# Side-chain changes in an antibody Fv against a DUF1508 protein

The target is a DUF1508 domain-containing protein from Alphaproteobacteria.

Target sequence: MNNITLAGPSLKINDPALRTGHISSPRRAIYMFEILRANAGGYFWRLKGANGETLCHSEVYTSKQSAQTGVDTAKRVAPLAQVHDRT

Starting Fv, numbered sequentially along each chain: VH: QVQLVQSGAEVKKPGSSVKVSCKASGYTFTKGFMNWVRQAPGQGLEYLGIIDTKKGDTNYNEKFKGRVTITADKSTSTAYMELSSLRSEDTAVYYCARNKLISGYSTDAMDVWGQGTMVTVSS VL: DVVMTQSPLSLPVTLGQPASISCRSSQSLVNYDGENALYWFQQRPGQSPRRLIYQASNRASGVPDRFSGSGSGTDFTLKISRVEAEDVGVYYCMQAKHDPDTFGQGTKLEIK

This is the structural model for those sequences.
Amino acid sequence: MNNITLAGPSLKINDPALRTGHISSPRRAIYMFEILRANAGGYFWRLKGANGETLCHSEVYTSKQSAQTGVDTAKRVAPLAQVHDRT
Amino acid sequence: QVQLVQSGAEVKKPGSSVKVSCKASGYTFTKGFMNWVRQAPGQGLEYLGIIDTKKGDTNYNEKFKGRVTITADKSTSTAYMELSSLRSEDTAVYYCARNKLISGYSTDAMDVWGQGTMVTVSS
Amino acid sequence: DVVMTQSPLSLPVTLGQPASISCRSSQSLVNYDGENALYWFQQRPGQSPRRLIYQASNRASGVPDRFSGSGSGTDFTLKISRVEAEDVGVYYCMQAKHDPDTFGQGTKLEIK
């Protein structure tokens, strides 16, 4: 079972270049999954927000492919997931 | 009190297979990974592969791809390594060594080792 | 595969004197967090390997403070400040940055 927790800063879309539509693409917020080598072996992924902060990360997998599969699953299910407040 | 206890020495003929066991005690078996490493007589250490003892996922050194199979039995807290199509150069002591999972993606690599299992392949 | 090269391969030492073992990797071992994925193991005669140092410089639990590790990137050193009789054995470095994990050839420490 993979623990996936999403948290992060608000994305601000206030760049003047985006307003005009007549200029080349400006600096954009970059969201990415990173697949990383764990320090003692294995692989995990993390999701980086627009400010470079870690929003969430996975558990450690034995292989890069397992980490990639986890990323693919997170991308597919996150938009569909319900939020349950259990505080 | 953490221990990894391996099965006894084996003598095998070329072309056969060997399966070495590694029984864990003193910790939660599914909270860690198990590595397998070998050492030919008078030689250095060589990495074979790793298993997630909870999920069963493995990752093998490509050098042994197709010949090595690593498994785990959660009910007996035992990891296994099977090497097939044995050759004389597979004569070695085979070790299990655990990686302790601390939190998230932090681990302690190979902090506890088994006593080793001598496998001799002779024609 | 990342090649780990140890030197010397044979290290005769007088009791009470320092010992130093070099380990070089064919690729950088610096990980995403700035730590080096470099480990040192001791194998006493007839025994299993024992972890001495993790992440280049951190002493494992129960390892005497006469052992220390240093280095970064591709060059690493294990030092024993005063060799004792119980330190006889073979010392291995290992990298865990690049798949598969690979070990150095070993350095045999003997008492003169």

All structures and binding effects described here are computed, and none has been measured.

## Trial 1

The sequence containing light-chain D99->Y is predicted to bind about as tightly as the start, which remains the running best. In CDR-L3, the aspartate hydrogen-bonds to target Y43, whereas the tyrosine lies against target R37. Heavy-chain L101 also gains contact with target V60, so new packing may offset the lost bond.

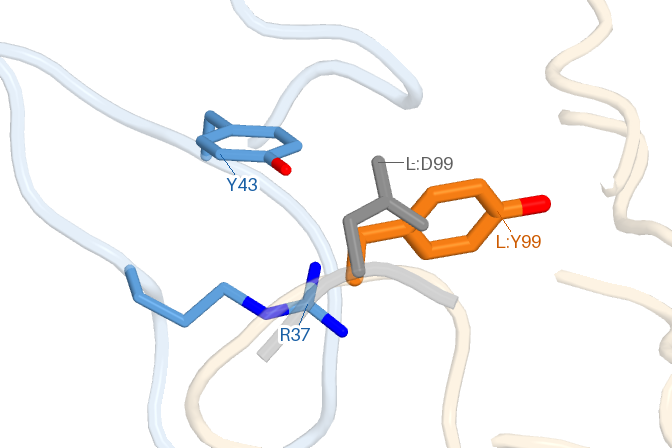
Light-chain D99->Y beside target R37 and Y43, with the old side chain gray, the new one orange and target residues blue. These views use one predicted model apiece and draw its polar contacts as dashes; the description keeps to bonds found in a majority of the models.

## Trial 2

Heavy-chain D52->S + light-chain N31->R + light-chain D99->Y is a predicted regression from the running best. The variant cannot be placed reliably on the target, so its contacts are unknown. Light-chain N31 in CDR-L1 normally hydrogen-bonds to target N39 and the backbone of target R37. A long arginine may fit poorly there, although this trial does not isolate it.

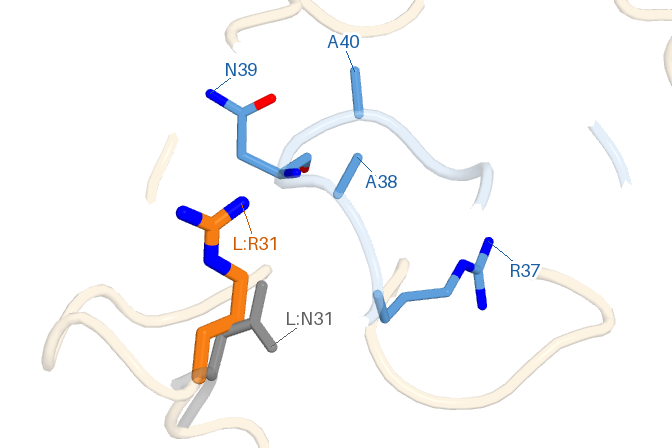
Light-chain N31->R with target R37, A38, N39 and A40.

## Trial 3

Introducing heavy-chain D57->A + heavy-chain G104->Y leaves predicted affinity about the same, and neither change is kept. The CDR-H3 glycine only grazes the target, while the tyrosine packs against target H57 and E59 and forms a backbone-to-backbone hydrogen bond with target V60. Position 57 in CDR-H2 makes marginal contact either way. Extra contacts need not make a better design.

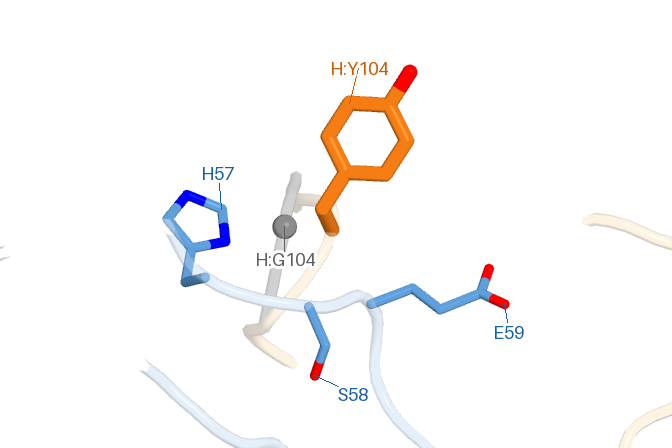
Heavy-chain G104->Y with target H57, S58 and E59.

## Trial 4

According to the prediction, the heavy-chain D52->T + light-chain Y32->L variant binds far worse than the running best. No dependable bound structure emerges. Heavy-chain D52 has little contact to lose, but light-chain Y32 in CDR-L1 rests on target L36 and F44. Losing its broad aromatic face is a plausible, unproven cause.

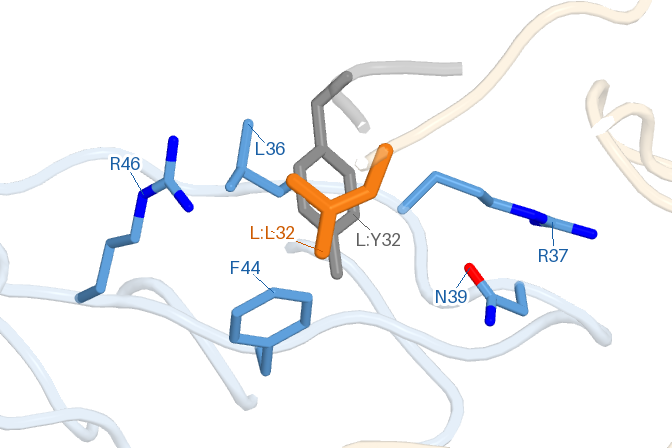
Light-chain Y32->L with target L36, F44 and nearby residues.

## Trial 5

The sequence containing heavy-chain T53->P + heavy-chain Y105->I is predicted to bind more tightly and becomes the running best. In CDR-H3, isoleucine keeps the tyrosine's packing against target F44 and H57 and adds target V60, suggesting that a branched aliphatic group suits this largely nonpolar patch. Position 53 has no stable target contact before or after, though proline might stiffen CDR-H2. The two contributions cannot be separated.

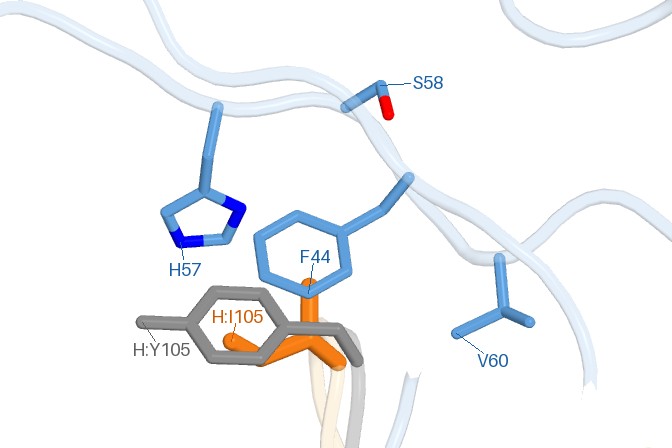
Heavy-chain Y105->I with target F44, H57, S58 and V60.

## Trial 6

Light-chain D101->E is a predicted improvement on the running best and is carried forward. Both acids form a salt bridge from CDR-L3 to target R37. Glutamate is one methylene longer and may reach the arginine with better geometry. The gain comes despite the loss of hydrogen bonds from heavy-chain T107 to target A40 and from light-chain K97 to target R37.

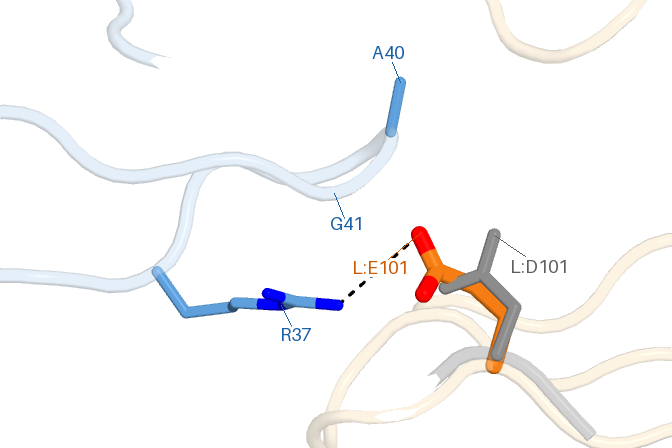
Light-chain D101->E with target R37, A40 and G41.

## Trial 7

Introducing heavy-chain D57->A + light-chain K97->L + light-chain E101->D sharply lowers predicted affinity. Light-chain positions 101 and 99 both lose salt bridges to target R37, and the alanine removes the hydrogen bond that heavy-chain D57 now makes to target S66. The leucine packs against target R37 and bonds to it through the backbone, but cannot pair with its charge. Shortening the acid probably contributes, since it reverses trial 6.

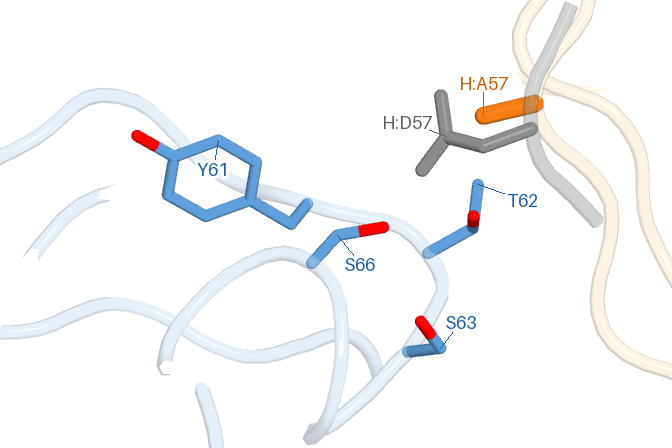
Heavy-chain D57->A with target Y61, T62, S63 and S66.

## Trial 8

According to the prediction, the heavy-chain F33->W + light-chain N31->D variant binds far worse than the running best. In CDR-H1, tryptophan retains the packing on target V60, Y61 and T62 and adds target G42, while heavy-chain I105 loses target H57. Light-chain position 31 gives up its hydrogen bonds to target R37 and N39. Aspartate lacks asparagine's amide donor, which could explain the decline, but the larger ring may also contribute.

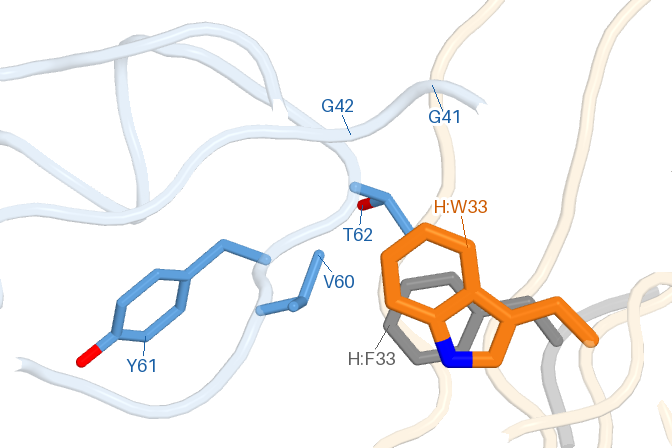
Heavy-chain F33->W with target G41, G42, V60, Y61 and T62.

## Trial 9

The sequence containing heavy-chain D52->W is predicted to bind more loosely than the running best. The CDR-H2 aspartate only brushes target T62, whereas tryptophan packs against target E59. Heavy-chain K54 gains a salt bridge to that glutamate, and heavy-chain D57 engages target T62. These added contacts do not explain the decline.

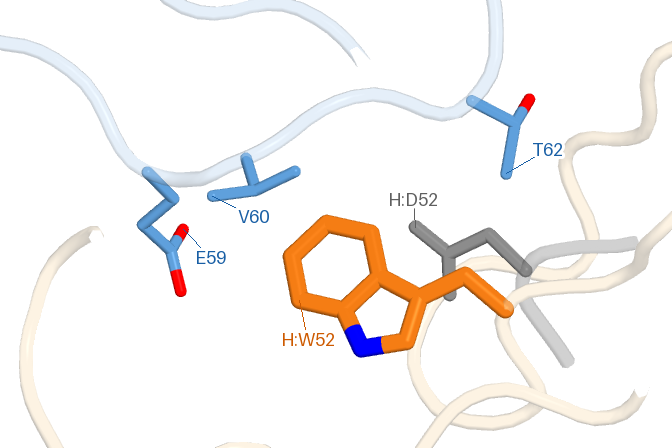
Heavy-chain D52->W with target E59, V60 and T62.

## Trial 10

Heavy-chain F33->Y + light-chain K97->W + light-chain D99->E is a large predicted regression, with no trustworthy model of the complex. In the running best, heavy-chain F33 sits against target V60, Y61 and T62, light-chain K97 skims target R37, and light-chain D99 bonds to target R37 and Y43. An added hydroxyl or a bulky indole might crowd these sites, but the cause is unresolved.

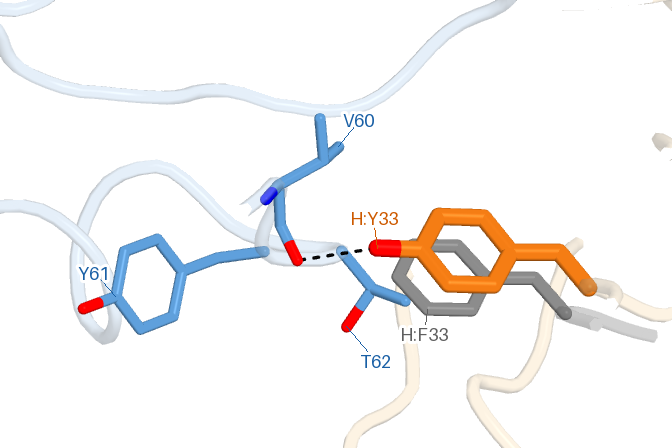
Heavy-chain F33->Y with target V60, Y61 and T62.

## Trial 11

Introducing heavy-chain D108->S + light-chain A96->T + light-chain D99->E raises predicted affinity, and all three changes enter the running best. In CDR-L3, threonine keeps alanine's backbone bond to target R37 and its packing on target A40, and adds a hydrogen bond to the backbone of target N39. The glutamate still bonds to target Y43 but lacks the aspartate's salt bridge to target R37. Heavy-chain position 108 in CDR-H3 stays peripheral. The threonine hydroxyl is an appealing explanation, although its effect is not isolated.

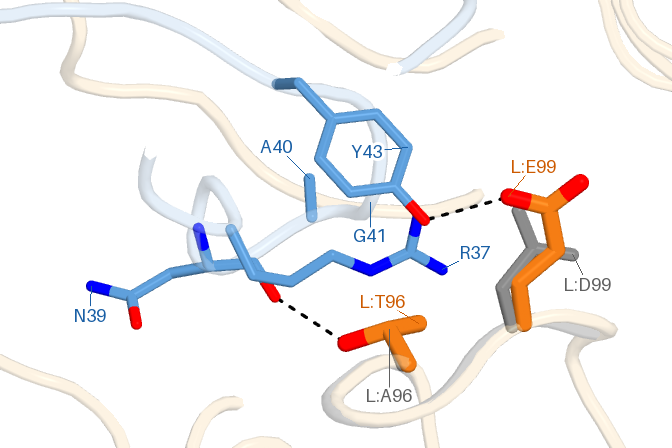
Light-chain A96->T + light-chain D99->E with target R37, N39, A40, G41 and Y43.

## Trial 12

According to the prediction, the variant with heavy-chain I50->N + G104->W + A109->Y binds worse than the running best. Asparagine in CDR-H2 gives up isoleucine's packing on target T62. In CDR-H3, tryptophan reaches target F44, H57 and S58, and tyrosine keeps alanine's contact with target A40. However, heavy-chain N99 and T107 lose their bonds to the target A40 backbone, and heavy-chain I105 leaves target V60. The large rings may displace the loop.

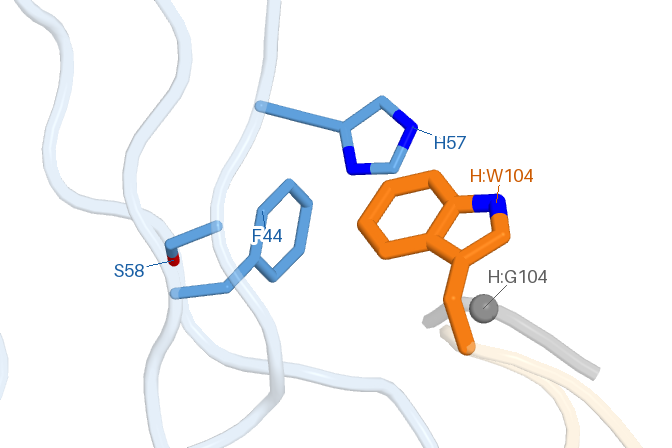
Heavy-chain G104->W with target F44, H57 and S58.

## Trial 13

The sequence containing heavy-chain D57->S + heavy-chain N99->S + light-chain D33->E is predicted to bind much more loosely than the running best. Heavy-chain S57 gains a hydrogen bond to target T62, but heavy-chain position 99 loses its bond to the target A40 backbone. In CDR-L1, light-chain position 33 releases target N39, and light-chain N31 releases target R37. Hydrogen bonds need precise distances, so altered side-chain lengths may be responsible.

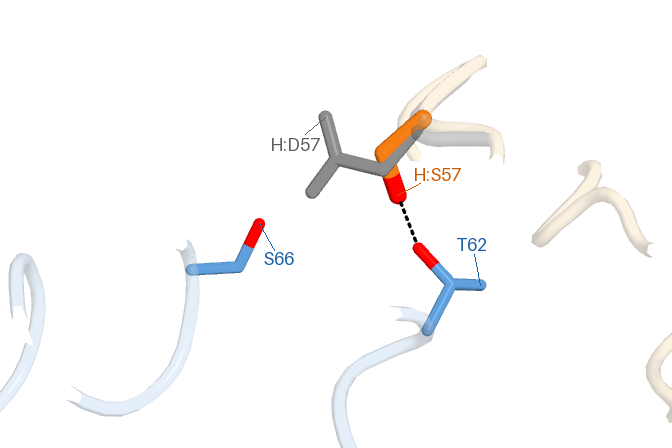
Heavy-chain D57->S with target T62 and S66.

## Trial 14

Light-chain D33->H + light-chain T96->F is a large predicted regression from the running best. Both positions lose their hydrogen bonds to target N39. Phenylalanine packs against target A40 and G41, while heavy-chain N99 and T107 lose their bonds to target A40, and heavy-chain T58 its bond to target T62. The ring may be too large for a site where both chains meet the target loop.

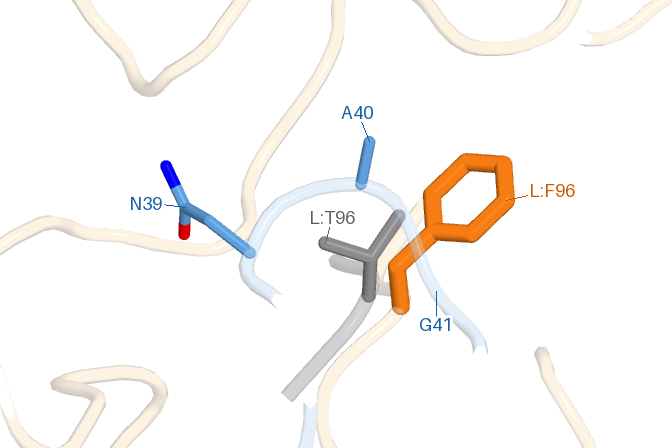
Light-chain T96->F with target N39, A40 and G41.

## Trial 15

Introducing heavy-chain K54->N + light-chain E35->Y + light-chain T96->Y greatly lowers predicted affinity, so the running best stands. The first two positions, in CDR-H2 and CDR-L1, make little contact before or after. Light-chain Y96 keeps threonine's bonds and packs across target N39, A40 and G41. Yet heavy-chain T58, heavy-chain N99 and light-chain Y39 all lose hydrogen bonds to the target. As in trial 14, crowding is plausible, though neither aromatic is tested alone.

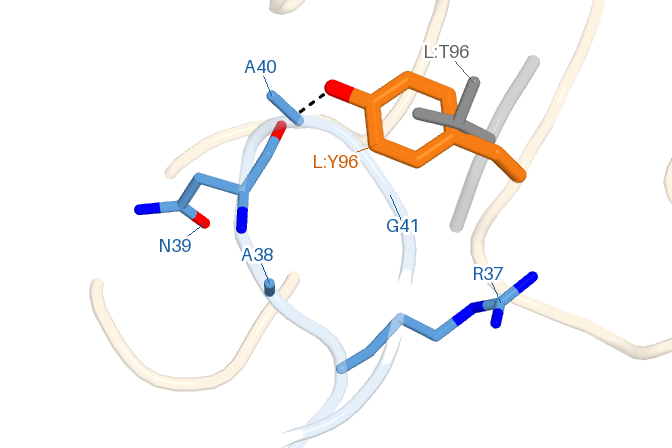
Light-chain T96->Y with target R37 through G41.

## The final design and what the target favors

The best design is that of trial 11, predicted to bind far better than the start. It carries heavy-chain T53->P + Y105->I + D108->S and light-chain A96->T + D99->E + D101->E.

Final sequence: VH: QVQLVQSGAEVKKPGSSVKVSCKASGYTFTKGFMNWVRQAPGQGLEYLGIIDPKKGDTNYNEKFKGRVTITADKSTSTAYMELSSLRSEDTAVYYCARNKLISGISTSAMDVWGQGTMVTVSS VL: DVVMTQSPLSLPVTLGQPASISCRSSQSLVNYDGENALYWFQQRPGQSPRRLIYQASNRASGVPDRFSGSGSGTDFTLKISRVEAEDVGVYYCMQTKHEPETFGQGTKLEIK

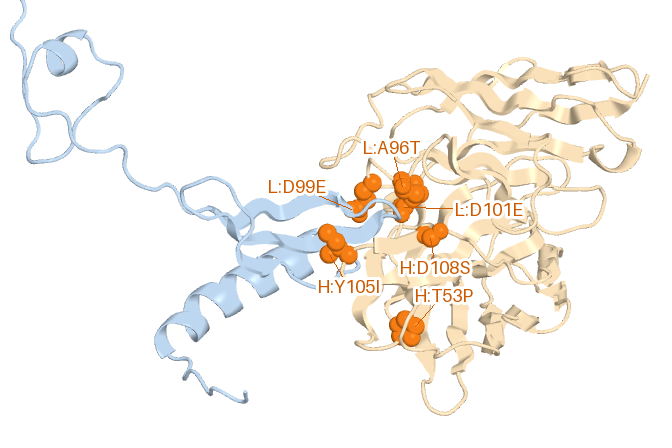
The final complex, with the target pale blue, the binder pale orange and side chains that differ from the start as orange spheres.

The predictions favor a long acid at light-chain 101 to pair with target R37, the only gain traced to a single change. Around target N39 and A40, they favor compact hydrogen-bonding residues: light-chain N31, D33 and T96, and heavy-chain N99. Hydrophobic packing completes the interface, with light-chain Y32 on target L36 and F44, heavy-chain I105 on target F44, H57 and V60, and heavy-chain F33 and I50 around target T62.

They disfavor tryptophan at heavy-chain 52. With less certainty, because the changes come in combinations, they also disfavor aromatics at light-chain 96, larger side chains at heavy-chain 33, and replacements at light-chain 31 to 33. Added bulk fares poorly here when it comes at the expense of hydrogen bonds to the target's N39–A40 loop.